Substitutions in a minibinder against histidine-containing protein

The target is histidine-containing protein (transferase.6A), or possibly one domain of it: MKIFRKCDNMIMINLDCLETASKLVSMCEKYKDQMDMDVIYGRYVIDACSILAVTSLVGNIVKIQANCNDNSSLQSLKNDIISIGGWVPIQFKKE

The starting minibinder has 65 residues: SDRAIARTLIRESAESMRQVPIKDMPDILAEFDAKLNKLDSKVAEAAKMRIAEIYLSIKKEKLAQ

Modelled complex:
């Protein structure tokens, strides 16, 4: 049973190219056994561990949503996603 | 062999993507992702990256029309 609850750590990322998509999938694969991770764009909800599905959304800003029982794992995933460098400017630190 | 199957799947995916509008391409990609998951993981990974490159190329071509 999957429940999409609010996550304090939902992150938006600009999937600007295939390299960014590949990095995102690689980071999500590290947590595959611990949580369900989705990439959300408009009406699309796709498996964050599927390179072909994630690639289908390249050129767009997408939301990463995870369903997990362990807050430590969620924070680790968030930090890994931030490290990709495609992080969305809205959460961008603006002085 | 898994490499021969992968080459066939790459070709078939490209043919399928050329025949559909961009909005339907994610469904095509999901189909081929599932087929490739049955292969050796390194072979499947390489094939998926090749298909992803082809998808982006076909998408650009269709958008230019």

All structures and outcomes here are computed predictions, and none comes from an assay.

The first mutant carries A46P, in the binder's third helix, where the alanine makes no lasting contact with the target. If we can only afford substitutions that improve binding, does this one qualify? It does: predicted binding goes up, and the mutant becomes the incumbent, the best design so far. The proline makes no lasting contact either, but binder D33 gains hydrogen bonds to the backbone of target I51 and L52. Proline restricts the backbone, so it may subtly change how the helices sit against the target.

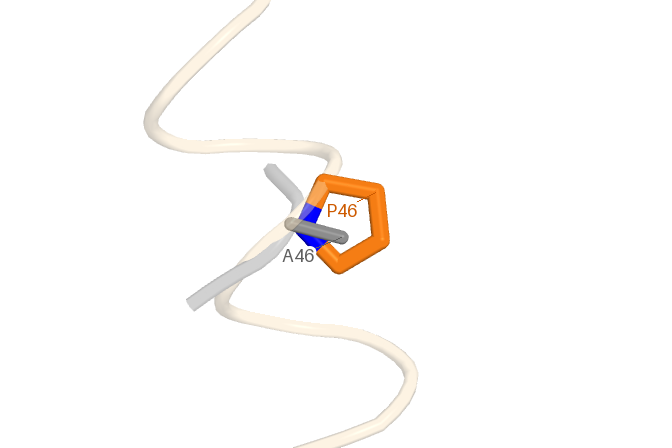
The A46P site, with the old side chain in gray and the new in orange; target residues, blue in the close-ups, are too distant to appear here. In every panel, a dashed line is a polar contact in that particular model; the description keeps to bonds found in a majority of the models.

Binder M25, in the second helix, only grazes target S56. In which direction does M25H push binding? Downward, in the prediction, so methionine stays. The mutant cannot be placed reliably on the target, and so faint an original contact does little to explain the loss.

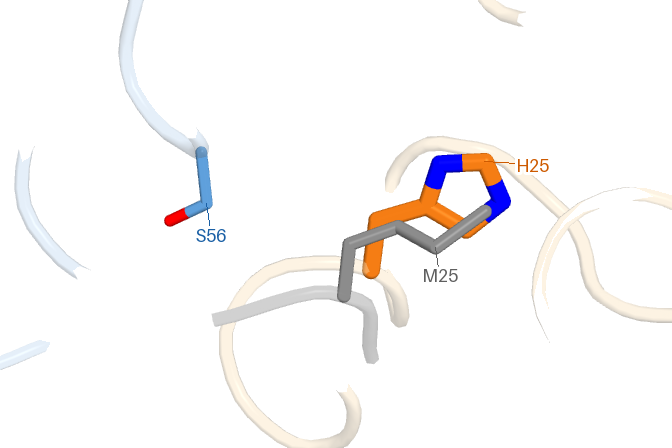
M25H, shown with target S56.

Binder Y55, in the third helix, lies against target T55 and S56 and hydrogen-bonds to the backbone of that serine. Would one expect Y55H to bind less well than the incumbent? Yes, far weaker binding is predicted, and no dependable arrangement of the complex emerges. Histidine is also aromatic, but it is probably too short to supply both the packing and the hydrogen bond.

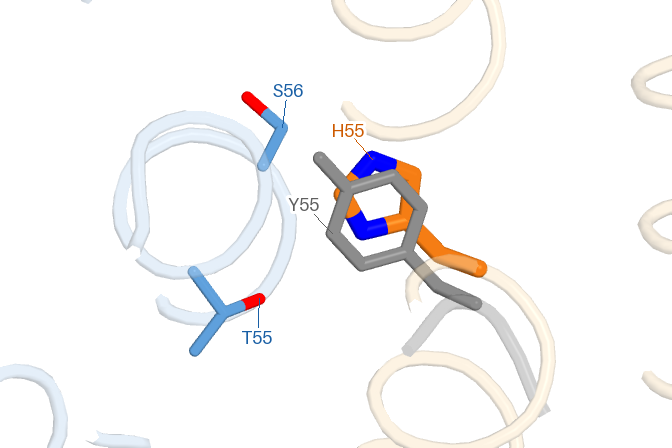
Y55H, shown with target T55 and S56.

In the second helix, binder L29 rests on target L52 and S56. Does L29Q earn a place in our budget? It does not; predicted binding falls steeply, and the binder's placement becomes uncertain. A likely reason is that a polar amide gives up water beside the target's leucine, which offers it no side-chain hydrogen bond in return.

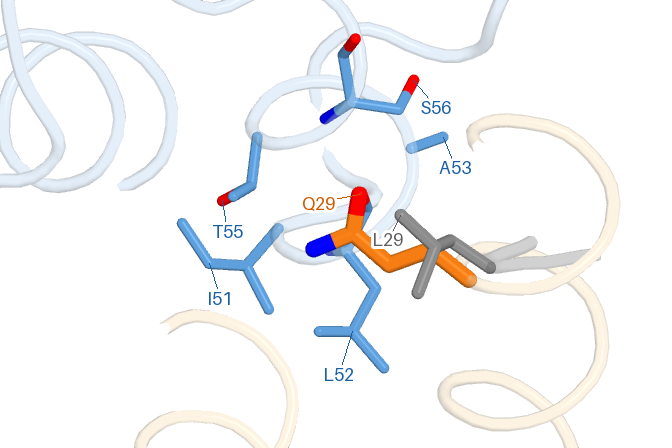
L29Q overlaid on the earlier design's pose, with target I51, L52, A53, T55 and S56.

L29R replaces the same leucine, against target L52 and S56, with a long, positively charged side chain. Which way does binding move? Sharply downward, by the prediction, again without a trustworthy bound structure. Arginine's hydrocarbon stem presumably cannot make up for bringing extra length and a charge to a nonpolar contact.

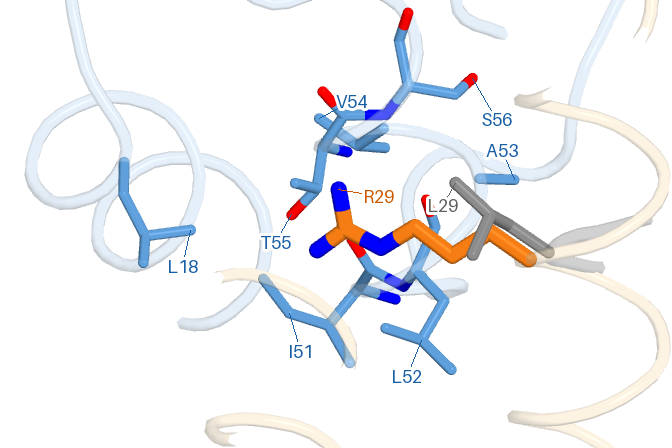
L29R overlaid on the earlier design's pose, with target L18 and the stretch from I51 to S56.

The binder's own I51, in the third helix, leans on target L52. Should we anticipate weaker binding from I51R? Yes, the computed loss is large, and where the mutant would sit is unclear. Binder I51 and L29 both touch this target leucine, so they plausibly form a hydrophobic cradle that a charged group disrupts.

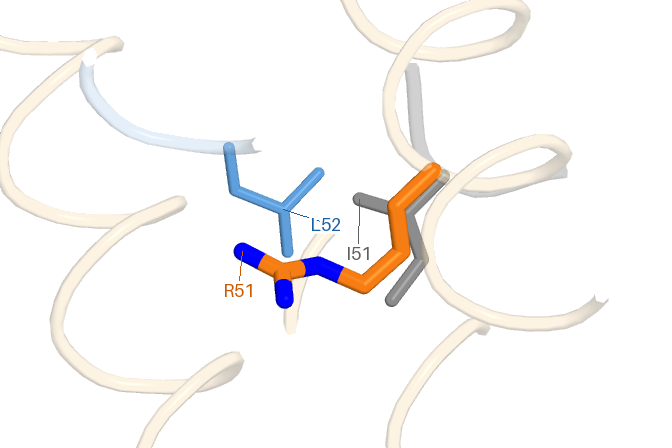
Binder I51R overlaid on the earlier design's pose, with target L52.

Farther along the third helix, binder K59 hydrogen-bonds to the backbone of target V58, in a loop. Is K59N worth paying for? No, predicted binding goes down, and lysine is kept. There is no reliable complex to inspect, but asparagine may be too short to reach the loop.

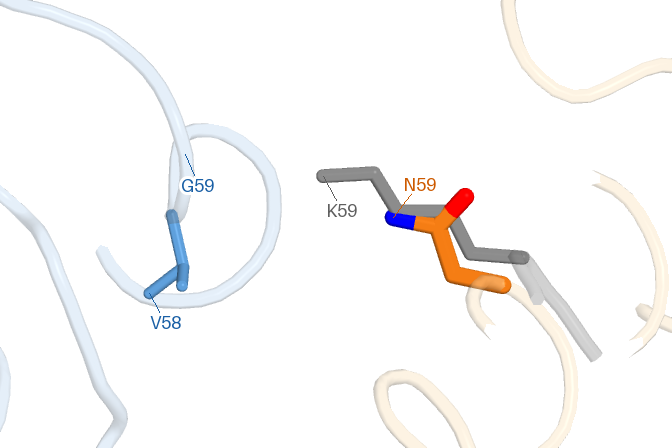
Binder K59N, shown with target V58 and G59.

Binder D33, in the second helix, touches target S50 and L52, and hydrogen-bonds to S50 and the backbone of target I51 and L52. Where does D33E, which adds a methylene and keeps the charge, send binding? Strongly upward, in the prediction, and the incumbent now carries A46P and D33E.

The glutamate keeps the packing and the hydrogen bonds to target S50 and I51, though the bond to the L52 backbone is absent from this model. Elsewhere, binder M49 settles against target I51, while target Y44 loses its hydrogen bond to the binder's K23 backbone and its contact with binder P26. These exchanges do not obviously explain so large a gain. Perhaps the longer side chain more comfortably reaches the start of the target helix, where exposed backbone NH groups suit a carboxylate.

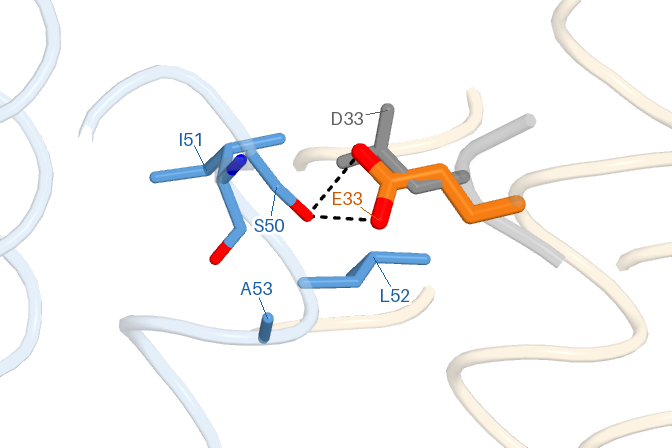
D33E, shown with target S50, I51, L52 and A53.

Binder L56, in the third helix, nestles among target L18, T55 and V58. Would L56A be expected to bind less well than the new incumbent? Yes, much weaker binding is predicted, with no well-defined docking. A lone methyl group probably leaves bare the largely nonpolar patch that leucine covers.

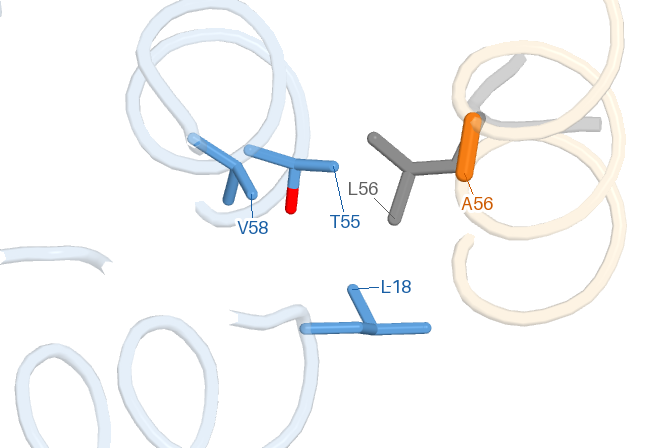
L56A, shown with target L18, T55 and V58.

L29I keeps the size and hydrophobicity of the binder leucine that meets target L52 and S56. Does it qualify as an improvement? It does not; modelled binding drops a long way, and the binding geometry is left unresolved. Isoleucine branches closer to the backbone, so, taken with glutamine and arginine, it suggests that this position needs leucine's shape as well as its nonpolar character.

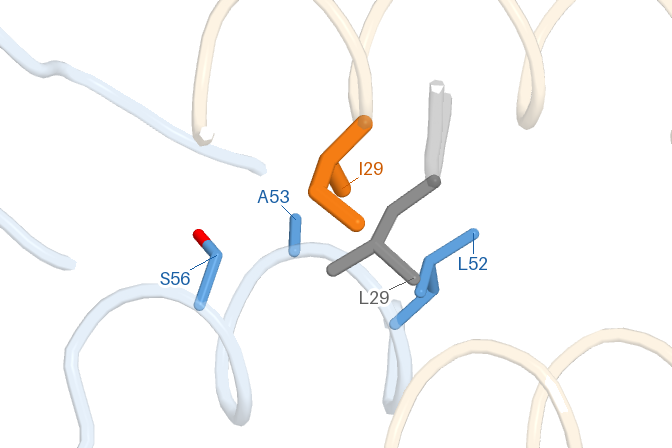
L29I, shown with target L52, A53 and S56.

Binder A52, in the third helix, sits against target L18 and T55. In which direction does A52Q take binding? Far downward, as computed, and the mutant finds no convincing seat on the target. An alanine in direct contact often marks a close approach between two proteins, so glutamine may be too large, too polar, or both.

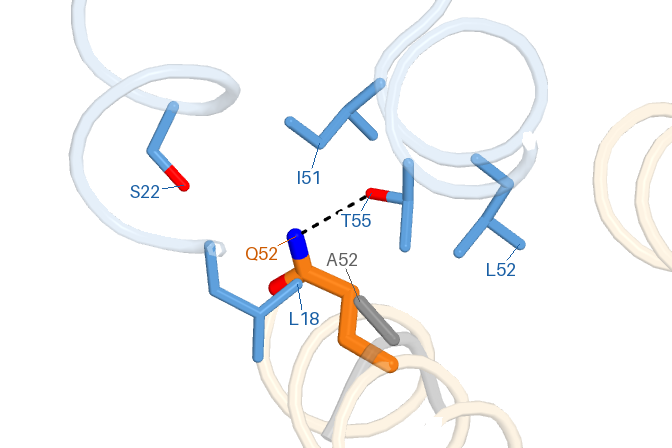
A52Q, shown with target L18, S22, I51, L52 and T55.

L56V puts a shorter, branched hydrophobic residue where the binder's leucine meets target L18, T55 and V58. Do we anticipate a loss? Yes, weaker binding is predicted, though the drop is smaller than with alanine. Valine only brushes target L18 and T55 and no longer reaches V58, and binder M49 loses its contact with target I51. Both substitutions at this position point to a need for leucine's reach.

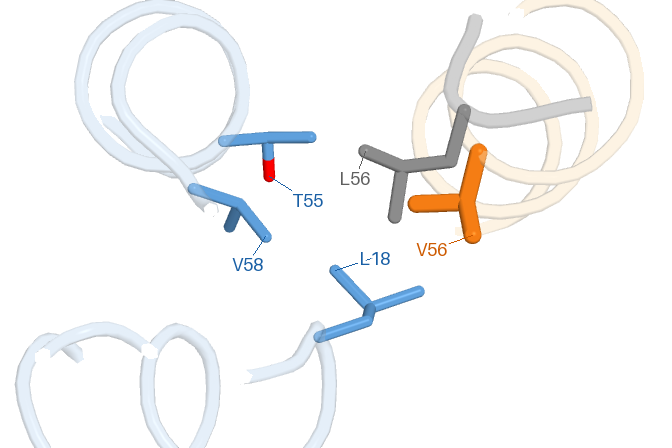
L56V, shown with target L18, T55 and V58.

A52L offers a larger, entirely nonpolar side chain where the binder's alanine touches target L18 and T55. Should we spend on it? No, predicted binding falls heavily, and the complex cannot be modelled with confidence. Since polar glutamine and nonpolar leucine both fare badly, lack of room is the likeliest shared cause.

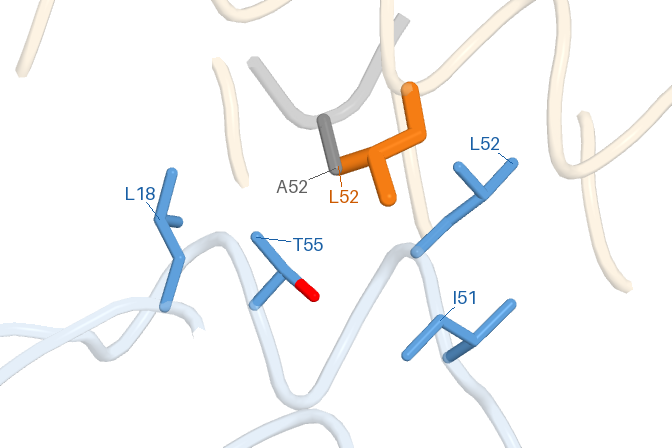
A52L, shown with target L18, I51, L52 and T55.

Y55H now comes up with D33E in place, again replacing the tyrosine that lies on target T55 and S56 and bonds to the S56 backbone. Which way does binding go in this background? Steeply downward once more, in the prediction, with the placement just as doubtful. Whatever binder E33 contributes, it apparently cannot stand in for the tyrosine.

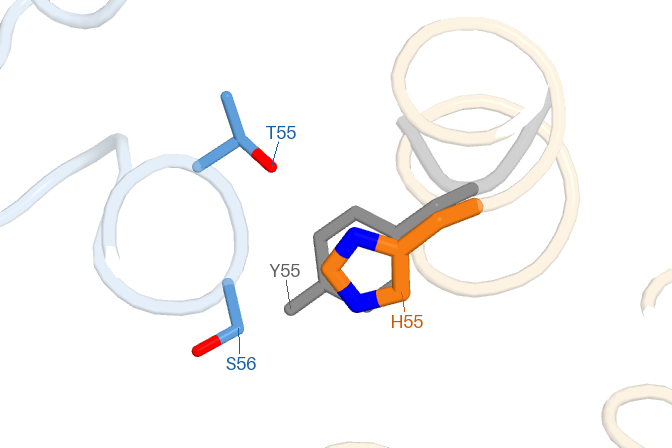
Y55H, with target T55 and S56 alongside.

Binder S13, in the first helix, has no persistent contact with the target. Would one expect S13A to bind less well than the incumbent? No, better binding is predicted, and S13A joins A46P and D33E in the incumbent. The alanine has no persistent contact either, so the interface offers no explanation. Alanine favors helices more than serine does and may steady the binder's fold.

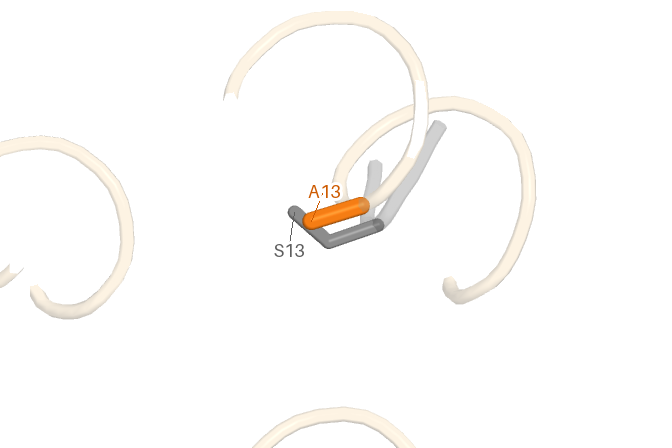
S13A, with no target residue near enough to be drawn.

In this incumbent, binder K59 only skims target V58. Does K59V make the budget? It does not; predicted binding is far lower, so lysine remains. Valine makes no consistent target contact, but losing so light a touch hardly accounts for the size of the drop. Valine and asparagine are both shorter than lysine, uncharged and less suited to a helix, and any of these differences could matter.

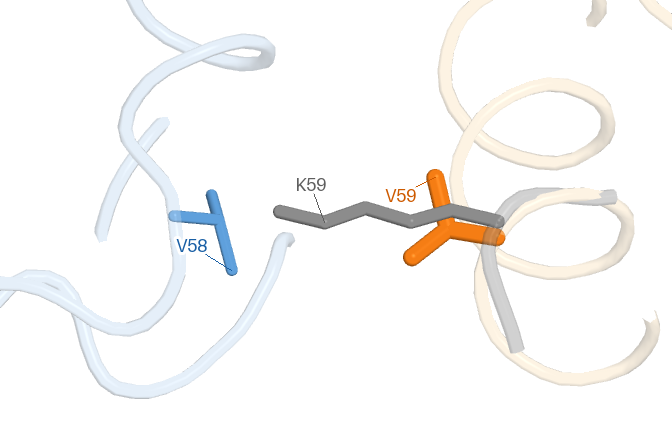
K59V, shown with target V58.

The best design overall carries S13A, D33E and A46P, and is predicted to bind far better than the start, with a confidently modelled interface: SDRAIARTLIREAAESMRQVPIKDMPDILAEFEAKLNKLDSKVAEPAKMRIAEIYLSIKKEKLAQ

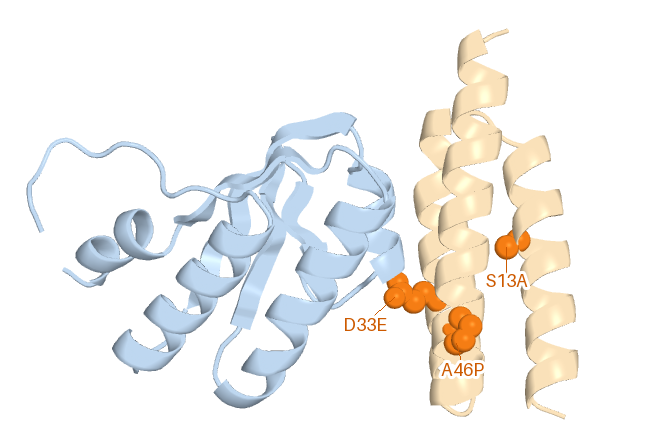
The whole final complex, with the target in pale blue, the binder in pale orange, and the side chains from S13A, D33E and A46P as orange spheres.

What, then, does this target want from a binder? The predictions favor a closely fitted nonpolar face on the second and third helices. Binder L29 and I51 hold target L52, a small A52 lies against target L18 and T55, and binder L56 spans target L18, T55 and V58. Binder P26, K48, M49 and E53 add surrounding contacts, though no mutant tests them.

The predictions also favor polar groups that can reach the target's backbone. Glutamate is preferred to aspartate at binder position 33, and in the final model it hydrogen-bonds to target S50 and the backbone of target I51 and L52. Tyrosine at binder position 55 combines packing with a bond to the backbone of target S56. Away from the main contacts, the binder does better with A13, M25, P46 and K59 than with the alternatives tried, for less certain reasons.

The changes to avoid in the binder, by these predictions, are polarity, charge or different branching at position 29, arginine at 51, bulk at 52, histidine at 55, and a shorter side chain at 56.